How does an antibody grip a helical surface where acidic side chains lie among aromatic and aliphatic ones? Burying a carboxylate costs it its water, so a binder must offer polar partners while also fitting the nonpolar patches between them. Our target is an acyl carrier protein from Cyanophyceae.

Target: MAKENIQVGANASDTESTSKTPTEVQQWLKNYVAELMEVAPETIDIGIPFDRYGLDSSAAIGLTGDLEDWLGIELDPTLLYDYPTIKALTQYLTTTVIAK

Starting antibody Fv: VH: EVQLQESGPSLVKPSQTLSLTCSVTGDSISKGKSSWIRKFPGNKLEYMGYIRDGGFTLYHPSLKSRISITRDTSKNQYYLQLNSVTTEDTATYYCARGNLDYWGQGTSVTVSS VL: DIVLTQSPATLSVTPGDSVSLSCRASQSVSKNLHWYQQKSHESPRLLIKYASTLESGIPSRFSGSGSGTDFTLSINSVETEDFGMYFCQQYMSPPLTFGGGTKLEIK

Backbone model:
Amino acid sequence: MAKENIQVGANASDTESTSKTPTEVQQWLKNYVAELMEVAPETIDIGIPFDRYGLDSSAAIGLTGDLEDWLGIELDPTLLYDYPTIKALTQYLTTTVIAK
Amino acid sequence: EVQLQESGPSLVKPSQTLSLTCSVTGDSISKGKSSWIRKFPGNKLEYMGYIRDGGFTLYHPSLKSRISITRDTSKNQYYLQLNSVTTEDTATYYCARGNLDYWGQGTSVTVSS
Amino acid sequence: DIVLTQSPATLSVTPGDSVSLSCRASQSVSKNLHWYQQKSHESPRLLIKYASTLESGIPSRFSGSGSGTDFTLSINSVETEDFGMYFCQQYMSPPLTFGGGTKLEIK
């Protein structure tokens, strides 16, 4: 392949999300929590703490691991304690961890 | 080099339980994602689910009532158990690790009387 | 479930031809679309991750493009070892799903 890097340019997708955007991260987290809770993603309130949704410590470890894999970045094991909502976690990830 | 090998029966009778083993070398299954995928006749692939760090599992919703994925980290093996099989479960079963970057050879399973 | 629709189902070509394979998602997966190759009697092999990132060890004649719902895998100058099945796969929304595949076969 002539291209080895993700292309970011001036074409129709020059604002494309080769790195994860806030909207993409938020939606991924909503989809994940919705799957665990067996509800539709649109019913997930991004401001409600994960533990209020019933995520126990095992599920929190699983979510953090899947998120690490999805982002390709090592994450702090205390992540969901420090940022206990989808909203807070999305903000932290996109401004501090993923930020360029 | 990470290598995966499926093993188990090639023929299972309807209503029985399908049990498969994935033996992993070159990496520890105590960390990361350990998955099962199947390919039906006609080349349709279905992601069945995984087990990962801490023993957390996540299963395809259509299989939740009859699937179990477990592991033995001391043997570096993980397992698929699929209860109450029918002929619709006839497929080639694969184990895979990580973000599906390492796959086993696959094992063909026929569910038939 | 996000449905991935691949077309064409079968593509018959002569070595040296350049080809494009399509994958369409029932809803946006952003760039979270990956491509696999499966040759006869082999396991699937990851070719392209995140729509356009070539996996290490994959020949440069393979490339991927697209975002959102429409994705393309391109093979520039098909070689005889390229014949087989090609699958797209998403993990933007659980459950993880695969497309129905495109069979690339010799004309």

Every structure and outcome here is a prediction of the interface, untested by experiment. Residues are numbered sequentially along each chain; antibody residues carry VH or VL, and the others are the target's. Each variant is made from, and compared with, the best design so far, the incumbent.

## VH G54->V

VH G54, in CDR-H2, only grazes S58. What happens if it acquires a side chain, as valine? The change is computed to be unfavorable. Valine does pack against I61, but the loop may need glycine's backbone freedom more than that contact.

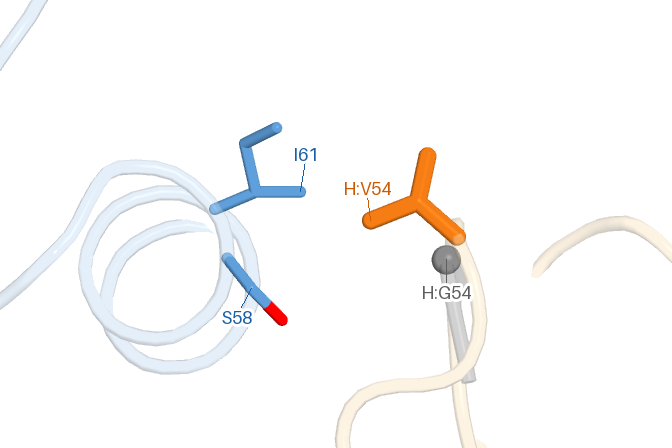
VH G54->V near S58 and I61, with the old residue gray, the new one orange and the target's residues blue. Throughout, dashed lines are the polar contacts of just the one model drawn; some don't hold up in repeat predictions, and the text doesn't count them.

## VH L58->H

Farther along CDR-H2, VH L58 brushes Y32, E35 and L36. Would histidine suit this mixed neighborhood? The predicted loss is large, and the model cannot place the antibody with confidence. Leucine's nonpolar shape may matter more than its light contacts suggest.

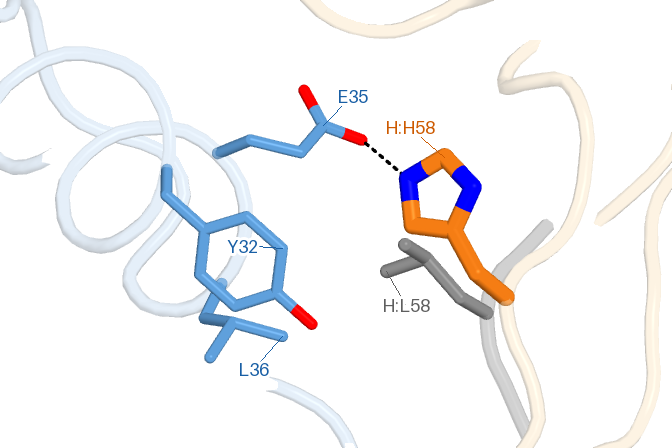
VH L58->H beside Y32, E35 and L36.

## VH D53->F

VH D53 sits at the edge of I61. What if phenylalanine faces that hydrophobic residue? This variant is far less likely to bind, by the model, and has no reliable pose. The contacts do not explain why, though aspartate may help shape CDR-H2.

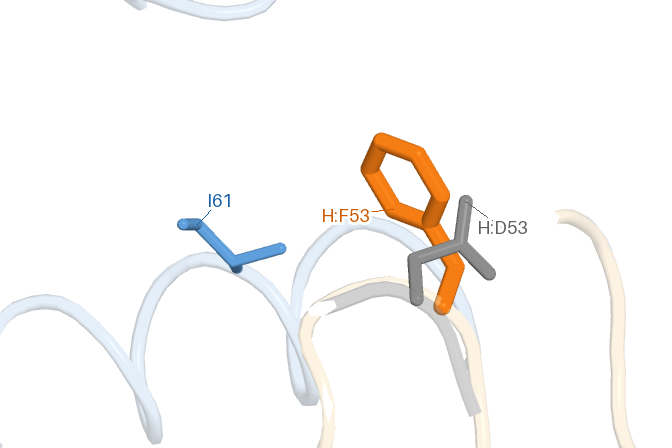
VH D53->F near I61, with the variant laid onto the incumbent's pose.

## VH F56->H

VH F56 lies against L36, S58, A59 and G62. Can histidine's ring do the same job? The change is expected to hurt badly, leaving the docking uncertain. This largely nonpolar patch probably prefers the larger, greasier ring.

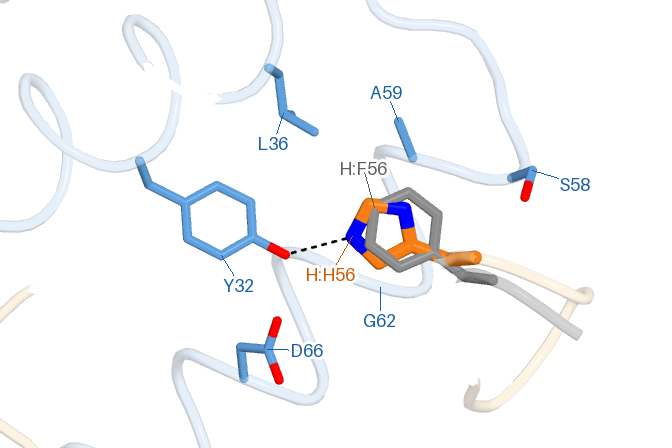
VH F56->H among Y32, L36, S58, A59, G62 and D66.

## VL S30->N

In CDR-L1, VL S30 packs on E24 and hydrogen-bonds to it. How does asparagine compare? It ranks better and joins the incumbent. Asparagine keeps the packing without the hydrogen bond, while VL Y50 gains hydrogen bonds to E24 and the S19 backbone and leans on K20. The benefit may therefore be indirect.

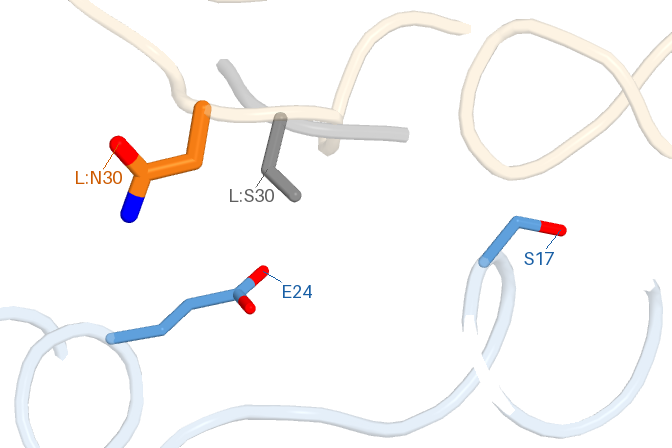
VL S30->N with S17 and E24.

## VH L58->Y

Back at VH L58, with its light touch on Y32, E35 and L36, what does tyrosine do? The model ranks it far worse. Tyrosine packs on E35 and hydrogen-bonds to it, but VL Y50 loses its bond to S19. A new hydrogen bond apparently cannot make up for leucine's fit.

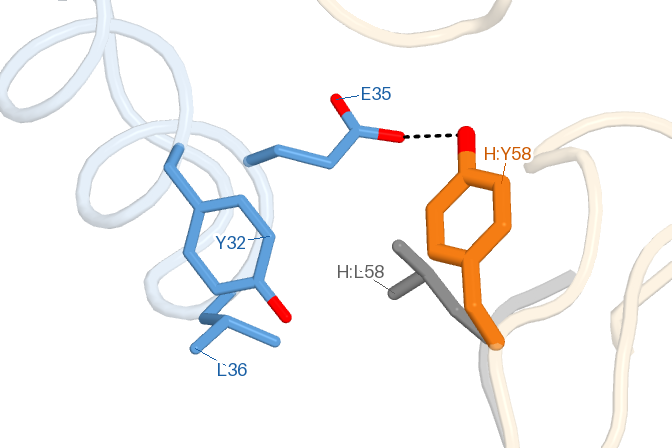
VH L58->Y beside Y32, E35 and L36.

## VH L58->N

Asparagine is close to leucine in size. How does it fare in place of VH L58, beside the same three residues? It is computed to be strongly unfavorable, with no dependable pose. Histidine, tyrosine and asparagine all bring polar groups, which suggests that this position prefers an aliphatic side chain.

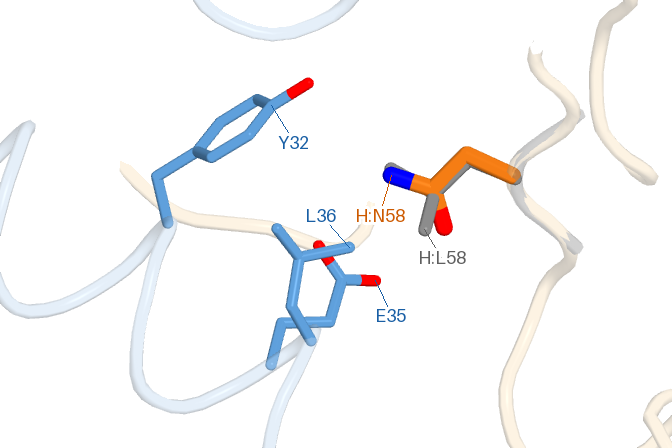
VH L58->N beside Y32, E35 and L36.

## VH R52->K

VH R52, in CDR-H2, packs on G62, G65 and D66 and forms salt bridges with D66 and D69. Is lysine an equivalent cation? The swap brings a large predicted loss, and no convincing complex emerges. Arginine's flat guanidinium can span two carboxylates and lie over a glycine-rich helix face, which lysine probably cannot match.

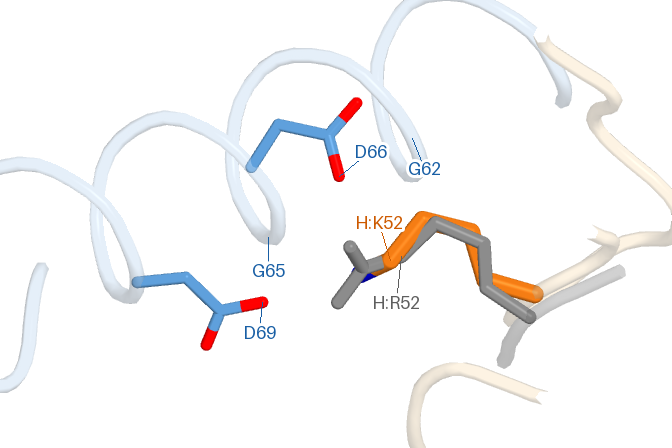
VH R52->K with G62, G65, D66 and D69.

## VL P95->R

VL P95, in CDR-L3, has no steady contact with the target. What comes of putting arginine there? The change is expected to help, and it is carried forward. Arginine packs on E35 and forms a salt bridge with it, while VL P94 gains packing on Y32. Giving that carboxylate a charged partner is the likely benefit.

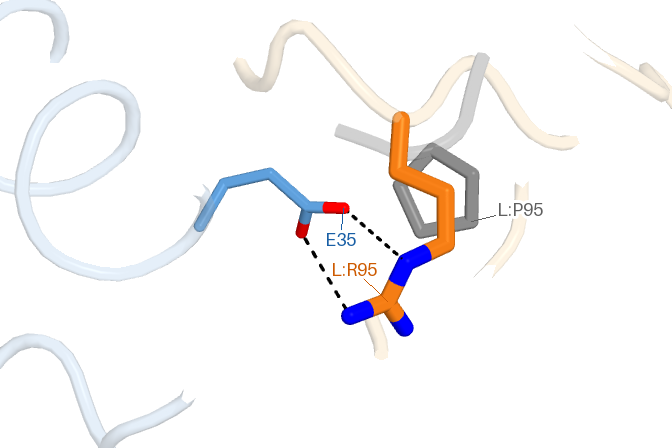
VL P95->R with E35.

## VL N32->D

VL N32, in CDR-L1, hydrogen-bonds to E24 and W70 and packs on W70. What if its amide becomes aspartate's carboxylate? Binding becomes much less likely, by the model. Aspartate holds W70 and forms a salt bridge with K20, but the pose shifts and VL Y50 loses contacts with T18, S19 and K20. The likely cause is that aspartate cannot donate a hydrogen bond to E24, and repels it instead.

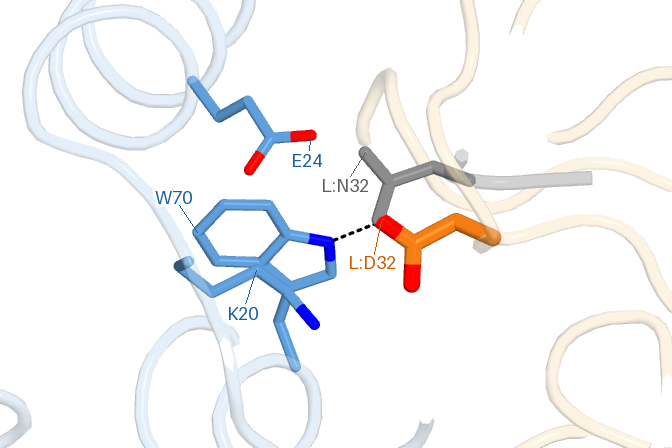
VL N32->D among K20, E24 and W70.

## VH Y59->W

VH Y59, in CDR-H2, scarcely reaches E35. Does tryptophan's larger ring make a difference? The prediction is essentially unchanged, so the incumbent stays. Tryptophan touches E35 just as lightly, suggesting a peripheral position.

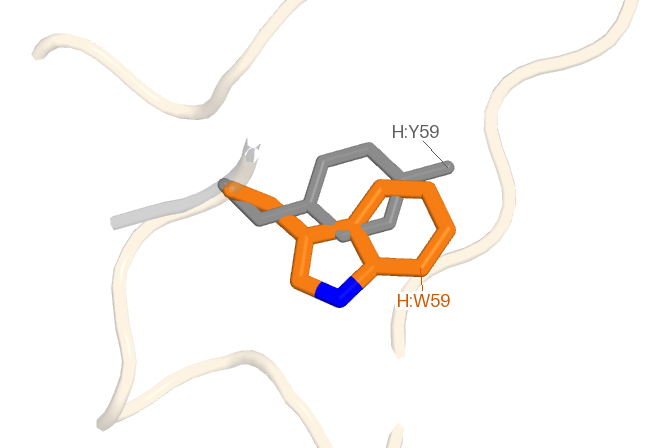
VH Y59->W, with no target residue close enough to be drawn.

## VH N99->F

In the incumbent, VH N99 of CDR-H3 makes only faint contact with D69. How would phenylalanine sit here? It ranks worse. The ring packs on D69, while VL Y50 lets go of T18, S19 and K20. Covering a carboxylate without offering a polar partner is probably a poor trade.

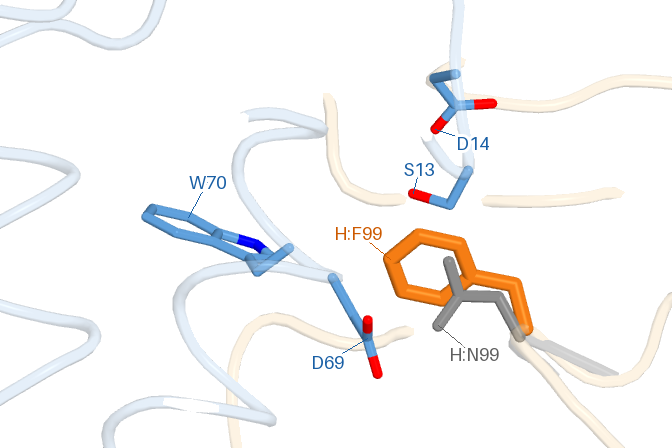
VH N99->F with S13, D14, D69 and W70.

## VL N32->V

Return to VL N32 and its bonds to E24 and W70. Could nonpolar valine serve next to the tryptophan? The predicted loss is severe. Valine only skims W70, and VL Y50 loses contacts with T18, S19 and E24. Neither valine nor aspartate can donate a side-chain hydrogen bond to E24, which may be what this position requires.

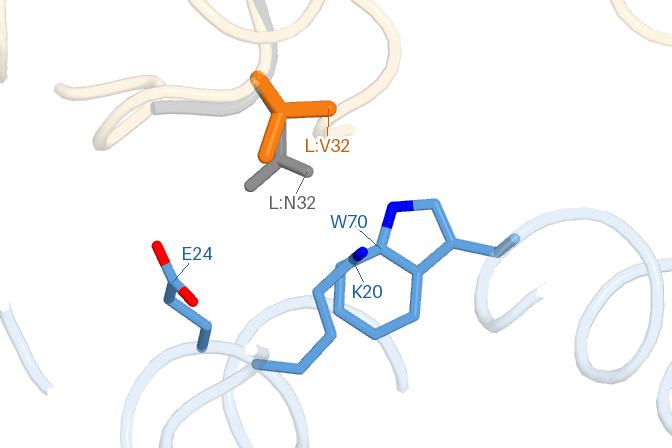
VL N32->V among K20, E24 and W70.

## VL S93->V

VL S93, in CDR-L3, now just brushes N31. What does valine's extra bulk bring? It is computed to be highly unfavorable. Valine packs on N31 and VL N30 gains a bond to E24, but VL Y50 loses contacts with S17, S19 and K20. The local contacts do not account for so large an effect.

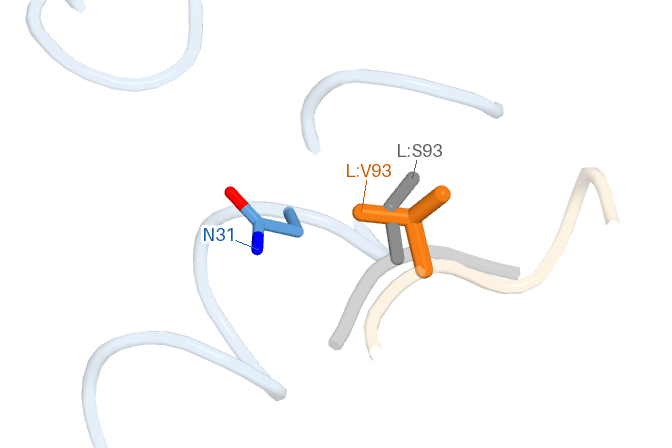
VL S93->V beside N31.

## VL M92->Y

VL M92 packs on E24, Q27 and W28, and its backbone hydrogen-bonds to N31. How does tyrosine handle this spot? It is expected to hurt greatly. The pose shifts: tyrosine packs on W70 and makes backbone hydrogen bonds with W28 and W70. VH picks up contacts, but VL N30 loses its packing on E24 and VL N32 its bond to it. Flexible methionine probably fits where a rigid ring cannot.

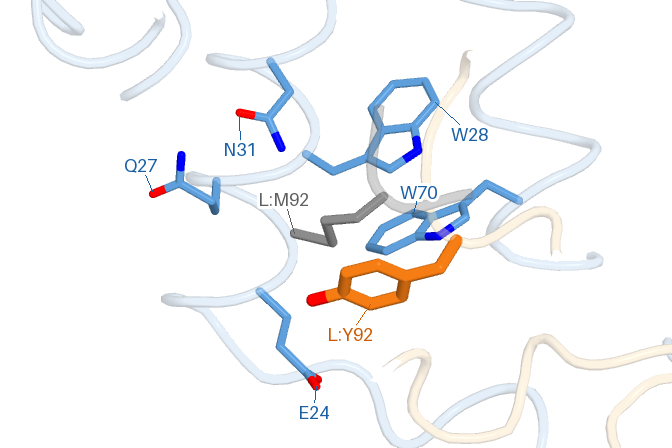
VL M92->Y among E24, Q27, W28, N31 and W70.

## VL Y91->N

VL Y91, in CDR-L3, packs on W70 and makes a backbone hydrogen bond with it. What follows if it shrinks to asparagine? The result is a predicted gain, and the variant becomes the incumbent. Asparagine only grazes W28 and W70. VH K33 gains a salt bridge with D66, while VH R52 loses packing on D66 and VL Y50 loses S19 and K20. Removing bulk may let the Fv settle differently, though the contacts leave the reason unclear.

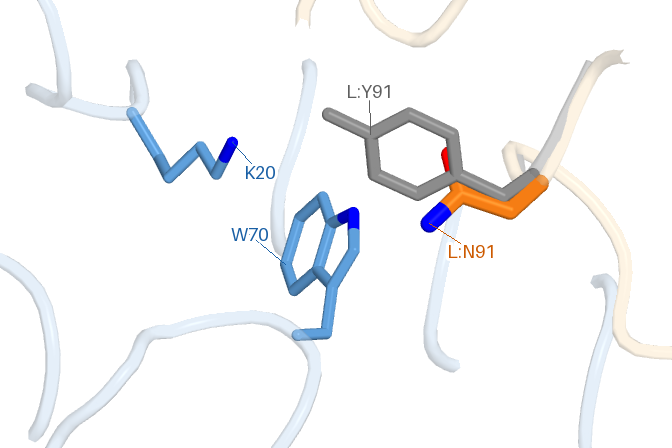
VL Y91->N with K20 and W70.

## What does this target want?

The best design combines VL S30->N, VL P95->R and VL Y91->N. It ranks far better than the start, with a confidently predicted interface.

Its sequence: VH: EVQLQESGPSLVKPSQTLSLTCSVTGDSISKGKSSWIRKFPGNKLEYMGYIRDGGFTLYHPSLKSRISITRDTSKNQYYLQLNSVTTEDTATYYCARGNLDYWGQGTSVTVSS VL: DIVLTQSPATLSVTPGDSVSLSCRASQSVNKNLHWYQQKSHESPRLLIKYASTLESGIPSRFSGSGSGTDFTLSINSVETEDFGMYFCQQNMSPRLTFGGGTKLEIK

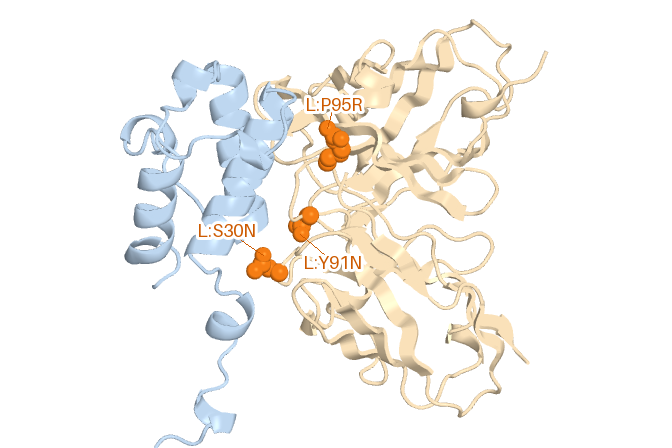
The final complex, with the target pale blue, the antibody pale orange and the changed side chains as orange spheres.

The predictions favor cations facing the acids: VH R52 at D66 and D69, and VL R95 at E35. VH K33 pairs with D66 and VH K64 with E38, while VH Y50 hydrogen-bonds to Y32 and D66, though these residues are not varied. Around E24 and W70, the model prefers asparagine at VL 30, VL 32 and VL 91.

Among the nonpolar residues, it favors the ring of VH F56 on the L36 patch, aliphatic VH L58 beside E35, and flexible VL M92 against W28.

The predictions argue against lysine for VH R52, polar replacements at VH 56 or VH 58, and losing the hydrogen-bond donor at VL 32. They also disfavor added hydrophobic bulk at VH 53, VH 54, VH 99 and VL 93. A new contact alone is a poor guide, since several variants gain one and still rank worse.